Researcher: The target is the bacterial ribosomal silencing factor RsfS: MKTLDIVETIYFGLLERKAEDITILDVSKVSSVADYFVLAHTNSERGVRALADSILKELKDELSIRIRVEGLSDGDWIVLDLGDILIHIFHRKTRAYFQLESLWEDASIIHIGE

The starting nanobody, numbered sequentially along its chain, is: QVQLVESGGGLVQAGGSLRLSCAASGFTFDPLAAHWYRQAPGKEREWVAAISRSNGKTHYADSVKGRFTISRDNAKNTVYLQMNSLKPEDTAVYYCNVIELSSSGPTEDYWGQGTQVTVSS

Predicted starting complex, target first:
Amino acid sequence: MKTLDIVETIYFGLLERKAEDITILDVSKVSSVADYFVLAHTNSERGVRALADSILKELKDELSIRIRVEGLSDGDWIVLDLGDILIHIFHRKTRAYFQLESLWEDASIIHIGE
Amino acid sequence: QVQLVESGGGLVQAGGSLRLSCAASGFTFDPLAAHWYRQAPGKEREWVAAISRSNGKTHYADSVKGRFTISRDNAKNTVYLQMNSLKPEDTAVYYCNVIELSSSGPTEDYWGQGTQVTVSS
Repeated sequence: MKTLDIVETIYFGLLERKAEDITILDVSKVSSVADYFVLAHTNSERGVRALADSILKELKDELSIRIRVEGLSDGDWIVLDLGDILIHIFHRKTRAYFQLESLWEDASIIHIGE
Repeated sequence: QVQLVESGGGLVQAGGSLRLSCAASGFTFDPLAAHWYRQAPGKEREWVAAISRSNGKTHYADSVKGRFTISRDNAKNTVYLQMNSLKPEDTAVYYCNVIELSSSGPTEDYWGQGTQVTVSS
């Protein structure tokens, strides 16, 4: 399965689970560790954990791929690491504070997570 | 630059049908996903349906499953929403939205101006 097909699976999985402000960043030109970031948020810590758990289960069931999980116990910001794709699931407040997607400006190389 | 224009809205009796169109103007595009959203007066905008870029896989909100069908015609750069068995609660402004991958940044999204659908009882 191609990387973009996996990104589409993630996007629609998030959409159907009512994740908010789903954003996909093509970071292949500015990152050596991933090709895509997928960002989304929800409004409660329990919601963040539930969304992450649900997406993780779907991806493991459908794709049989290794997925590393960071931040699951906190409920503020969870990362699902699929290698070429990093999924960032935020609490709304945490996303607003970090503004990761605003690091993408014009023509400059931008180091996410710097 | 892509511009989206919705059409096909109007007044219809409950149980009736309407077909909404969302035409891109200016040039051909190949969006990652196209969506229909709706917003009733005094309510938050809600997602209705989506169609994927790949093989046209479709996705629907529970409230419209079995009644609405999203489709697209790539030759005409147009996305459609066929709405059957309309109910008064379907009354809303319907918006077309597409998202597109940027070559080096966040997904770009584009919205139309909306088309009014009114379902009378």

Modeller: All structures and binding effects here are computed rather than measured, with outcomes judged by a model's score for the interface.

Researcher: What does L32Y, in the binder's CDR1, do?

Modeller: The predicted effect is negative. L32 rests against E8 on the target's helix, and with tyrosine there the model cannot place the binder reliably. The longer, rigid ring may not fit where leucine does, though there are no dependable new contacts to check. The starting design remains the incumbent.

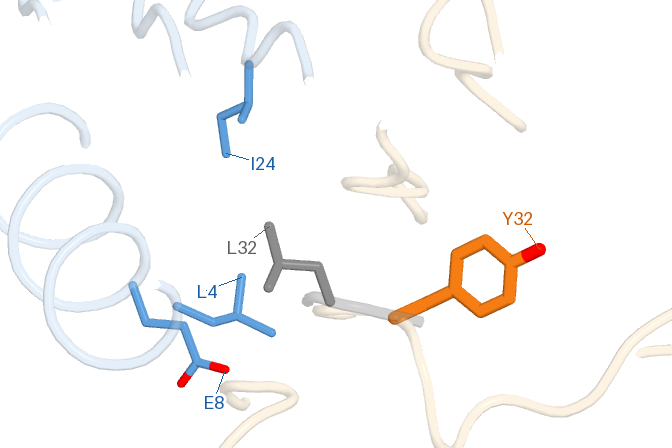
L32Y laid onto the earlier pose near target L4, E8 and I24, with the old side chain gray, the new one orange and target residues blue. Here and below, any dashes link polar atoms that lie close in one sampled model; only those that persist from model to model count as bonds in the text.

Researcher: And S103G, in CDR3?

Modeller: The score is essentially unchanged. Serine only grazes the target's D26 and K29, and glycine keeps just the faint contact with D26. The side chain seems to contribute little in this design, and the incumbent stays.

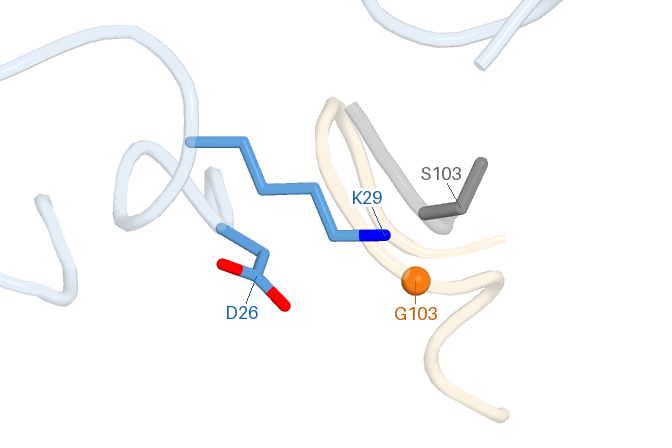
S103G with target D26 and K29.

Researcher: How does A50Y fare in CDR2?

Modeller: It underperforms badly in silico. Alanine's methyl group lies against the target's F12, whereas the tyrosine mutant has no trustworthy docked arrangement. I infer that the small residue leaves room for the target's ring, and that a second ring competes for that space.

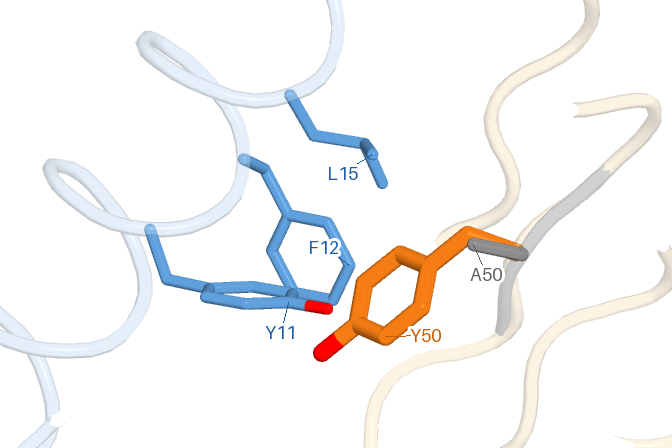
A50Y laid onto the earlier pose, with target Y11, F12 and L15.

Researcher: What about S54R, in the same loop?

Modeller: Predicted affinity increases. Serine offers a hydrogen bond to the target's E8. Arginine forms salt bridges with both D5 and E8 and lies against L4, while the binder's S52 picks up a hydrogen bond to E8. A long, positively charged side chain suits this stretch of helix, where acidic groups sit beside a hydrophobic one. This mutant becomes the incumbent.

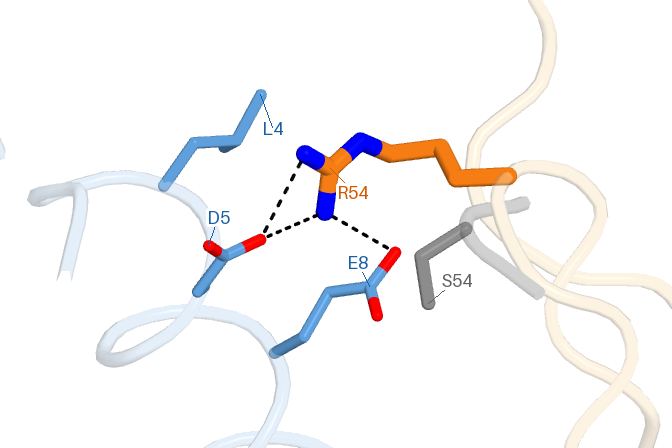
S54R with target L4, D5 and E8.

Researcher: With that in place, what comes of S104G in CDR3?

Modeller: It outperforms the incumbent in silico. The binder's serine makes only glancing contact with the target's D26 and W104. Glycine hydrogen-bonds to D26 through its backbone, and the neighbouring binder residue S103 gains a hydrogen bond to target K29. Glycine can adopt backbone angles that are difficult for other residues, which may let the loop settle against the target's strand. S104G is carried forward with S54R.

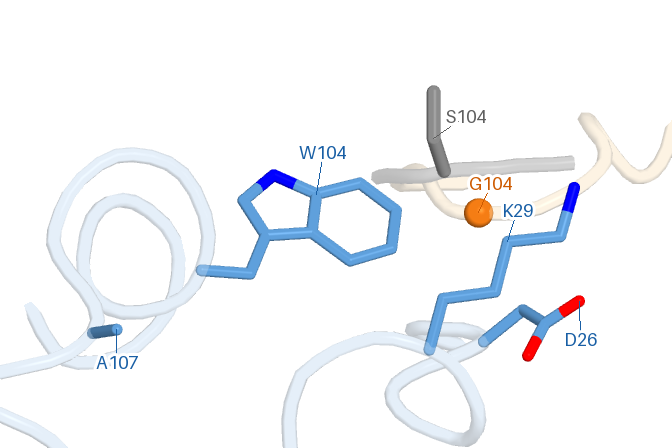
Binder mutation S104G with target D26, K29, W104 and A107.

Researcher: Does H59I, on the CDR2 side, change anything?

Modeller: This mutant is inferior by the score. Histidine contacts the target's F12 and E16 and hydrogen-bonds to E16. Isoleucine touches both and adds L15, but cannot form that bond.

Other contacts rearrange too. The binder's A33 reaches target Y11, S52 leans on E8, and R54 trades its E8 salt bridge for a backbone hydrogen bond. Binder W47 loses contact with E16, and T107 loses a hydrogen bond to the backbone of target I24. The extra nonpolar contact apparently does not repay the polar losses, so H59 stays.

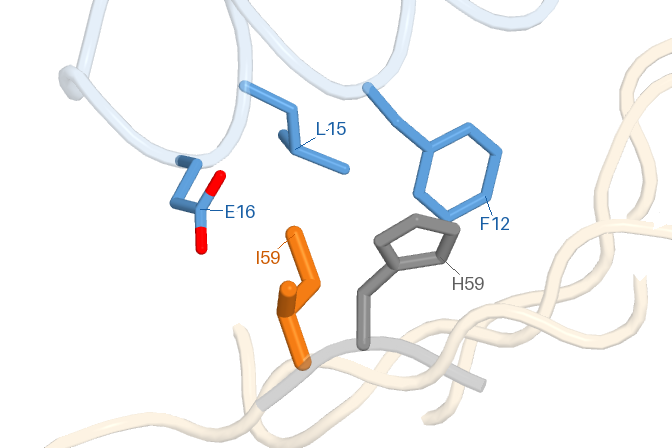
H59I with target F12, L15 and E16.

Researcher: Back in CDR3, what is the result of S103P?

Modeller: Here the predicted effect is positive. The contacts do not explain it: serine's hydrogen bond to target K29 disappears, and proline merely brushes D26. Proline restricts the backbone, so it might hold the loop in a useful shape beside the new glycine. The incumbent now carries S54R+S103P+S104G.

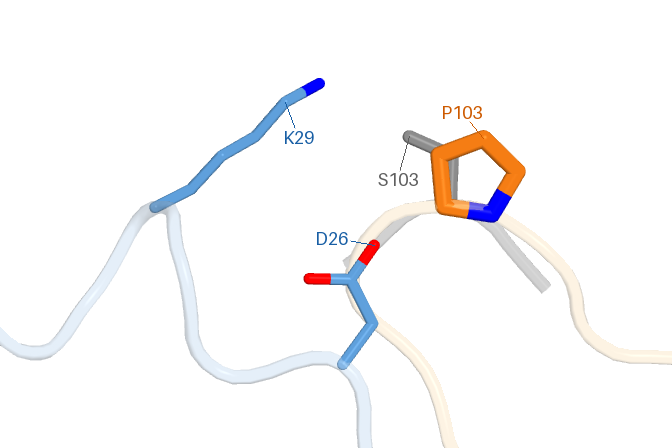
S103P with target D26 and K29.

Researcher: And if that proline is replaced, in P103V?

Modeller: Predicted affinity decreases. Valine skims the target's K29 and S108 as well as D26, but makes no substantial contact. Since it is similar in size to proline and also nonpolar, the result fits the idea that proline's value lies in shaping the backbone. Proline is retained.

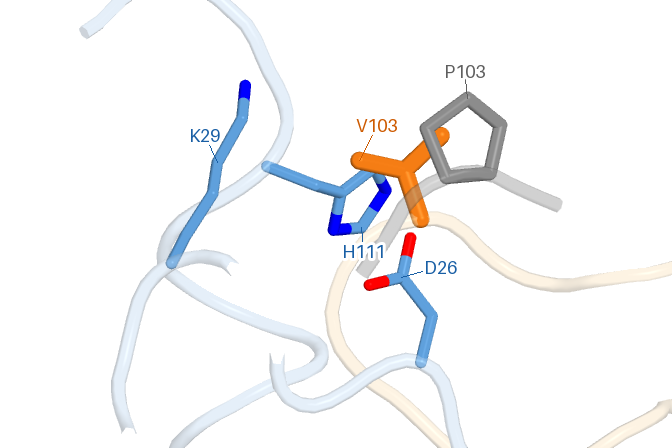
P103V with target D26, K29 and H111.

Researcher: What happens with T107V, further along CDR3?

Modeller: It is far inferior by the score. Threonine pairs backbone to backbone with I24 on the target's strand, makes a further hydrogen bond to that residue's backbone, and nestles against it. Valine loses all of this and touches target I110 instead. The binder's L101 also leaves I24, and R54 loses its salt bridge to E8. Valine has nearly threonine's shape but no hydroxyl, which suggests that the hydroxyl helps secure the loop along the strand.

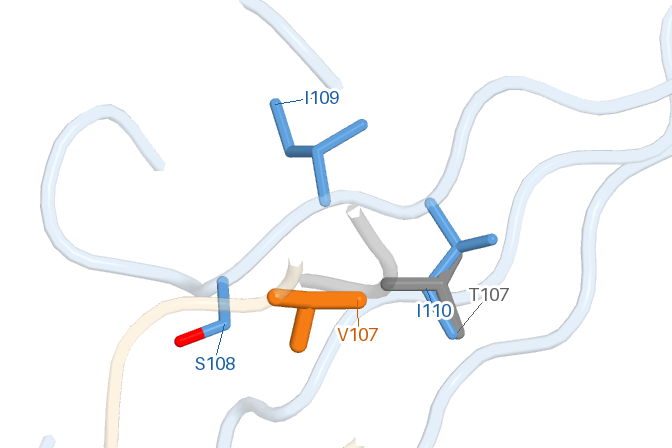
T107V with the old binder laid onto the new pose, showing target S108, I109 and I110.

Researcher: How about A33S in CDR1?

Modeller: The predicted effect is strongly negative. Alanine sits against the target's F12, and with serine the binder's placement becomes uncertain. The change adds only a hydroxyl, but burying one beside an aromatic ring without a hydrogen-bond partner can be costly. That is a plausible cause, though no reliable structure supports it.

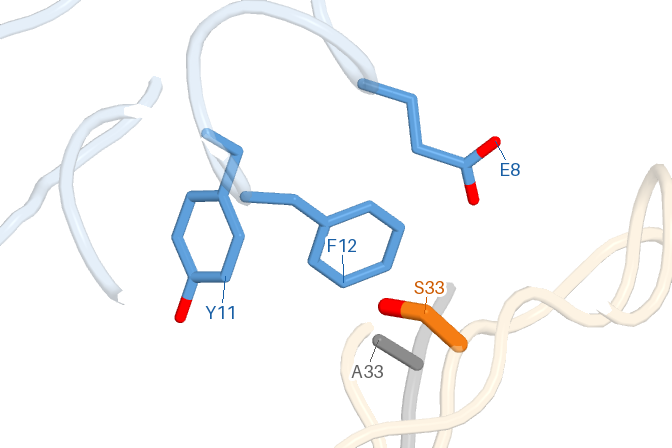
A33S with target E8, Y11 and F12.

Researcher: What does L32Y do on the present incumbent?

Modeller: It underperforms by a wide margin in silico. As before, leucine lies against target E8 and the tyrosine version yields no dependable complex. The mutations gained in CDR2 and CDR3 do not appear to make the ring any easier to accommodate.

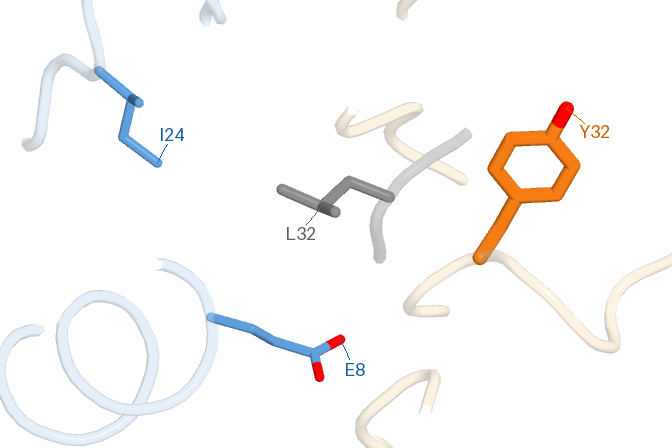
L32Y with target E8 and I24.

Researcher: What is the outcome for H59N?

Modeller: Predicted affinity decreases sharply. Histidine both touches the target's F12 and hydrogen-bonds to E16, while the asparagine mutant cannot be docked with confidence. Asparagine can donate hydrogen bonds, but it is smaller and has no ring. Taken with the isoleucine result, this suggests the position needs histidine's combination of a flat surface and a well-placed polar group.

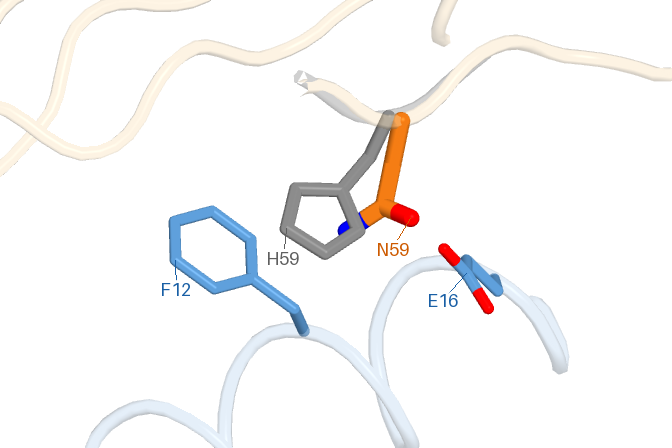
H59N laid onto the earlier pose, with target F12 and E16.

Researcher: And L101F, in CDR3?

Modeller: The score ranks it as much inferior. Leucine fits against the target's I24. Phenylalanine gives up that contact and meets L4 and Y36 instead. Both side chains are hydrophobic, so shape is the likely issue: the broad ring may be unable to sit where the branched chain does, next to the strand that CDR3 follows.

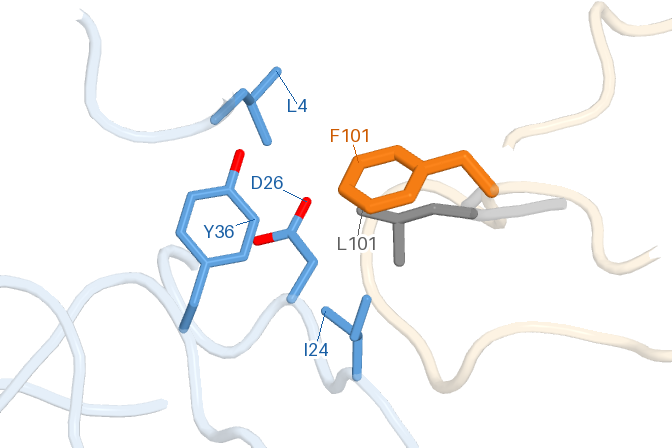
L101F with target L4, I24, D26 and Y36.

Researcher: Where does R54Q come out?

Modeller: It heavily underperforms the incumbent in silico. Arginine lies along the target's L4 and E8 and forms salt bridges to D5 and E8, whereas glutamine keeps only the packing against E8. Serine and glutamine are both polar, and both rank below arginine, so its charge and reach probably matter more than polarity alone. R54 stays.

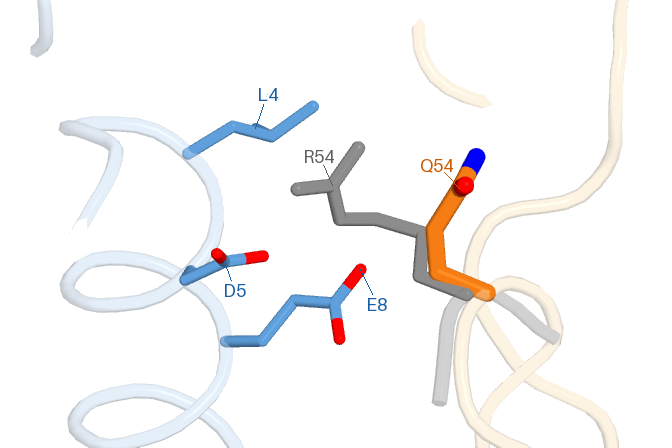
R54Q with target L4, D5 and E8.

Researcher: What does the model make of S102F in CDR3?

Modeller: The predicted effect is neutral. Serine and phenylalanine alike have only marginal contact with target D26. The side chain probably points away from the interface, where even a large ring finds little to hold or to clash with. The incumbent keeps its serine.

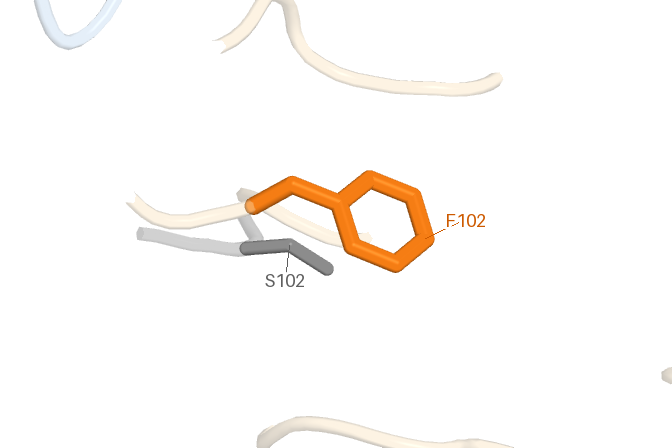
S102F, with no target residue close enough to be drawn.

Researcher: How does A33F compare with the incumbent?

Modeller: Predicted affinity decreases steeply. Where alanine touches the target's F12, phenylalanine spreads across E8, Y11, F12 and I24, and the binder's L32 loses its contact with E8. A wider set of contacts need not mean a better fit, and the ring may be wedging the surfaces apart. With serine also disfavored, this position seems to want something both small and nonpolar.

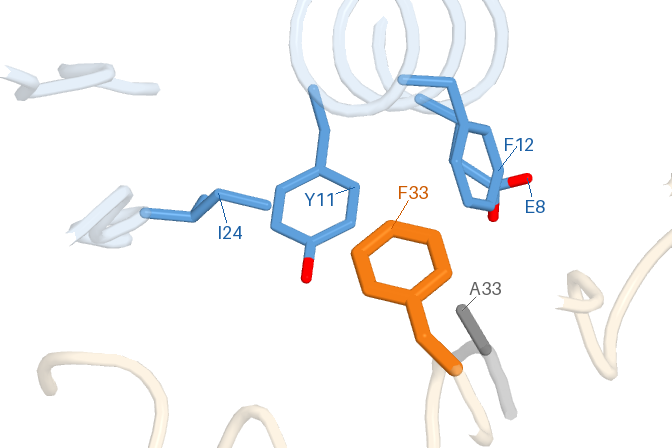
A33F with target E8, Y11, F12 and I24.

Researcher: And T107G?

Modeller: Its predicted effect is very negative. The binder shifts, and glycine pairs with the backbone of target I109 in place of threonine's bonds to I24. Binder I99 moves from target Y11 to I112, L101 moves from I24 to I110, and G105 loses its backbone pairing with D26. Glycine and valine both lack the hydroxyl and both end up near the target's C-terminal end, which supports threonine's role in keeping CDR3 aligned with I24.

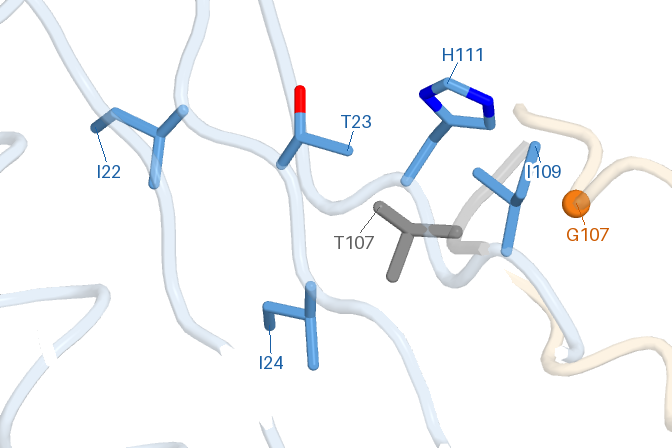
T107G with target I22, T23, I24, I109 and H111.

Researcher: Which design is best overall?

Modeller: The one carrying S54R+S103P+S104G. It is far superior to the start by the score, although its interface is predicted with only moderate confidence and real binding is unknown.

Its sequence is: QVQLVESGGGLVQAGGSLRLSCAASGFTFDPLAAHWYRQAPGKEREWVAAISRRNGKTHYADSVKGRFTISRDNAKNTVYLQMNSLKPEDTAVYYCNVIELSPGGPTEDYWGQGTQVTVSS

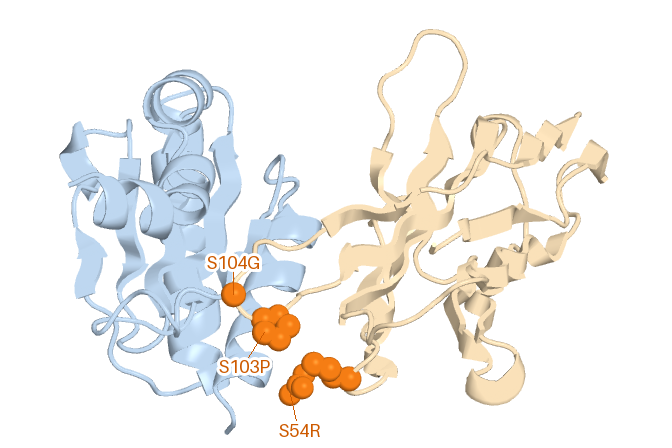
The final complex, with the target pale blue, the binder pale orange and the side chains that differ from the start as orange spheres.

Researcher: So what does this target want from a binder?

Modeller: The predictions favor a binder that grips a helix and a neighbouring strand together. On the helix, target F12 is best met by small residues at binder positions 33 and 50, where alanine fits. A long cation, R54, suits the acidic D5 and E8, with S52 and L32 also meeting E8. H59 covers F12 while hydrogen-bonding to E16. The binder's H35 and I99 hold target Y11, and its framework W47 lies against L15 and E16, but these positions are untested by mutation.

Along the target's strand from I24 to D26, the predictions favor backbone hydrogen bonds from binder G104, G105 and T107, with P106 against L25. Position 107 calls for threonine with its hydroxyl, and position 101 for a branched aliphatic side chain against I24. Proline is preferred at 103, probably for loop shape, while 102 tolerates either serine or phenylalanine.

The changes to avoid, going by these predictions, are aromatic rings at binder positions 32, 33, 50 and 101, a hydroxyl at 33, loss of the charge at 54, and replacements for H59 or T107 that give up their hydrogen bonds to the target.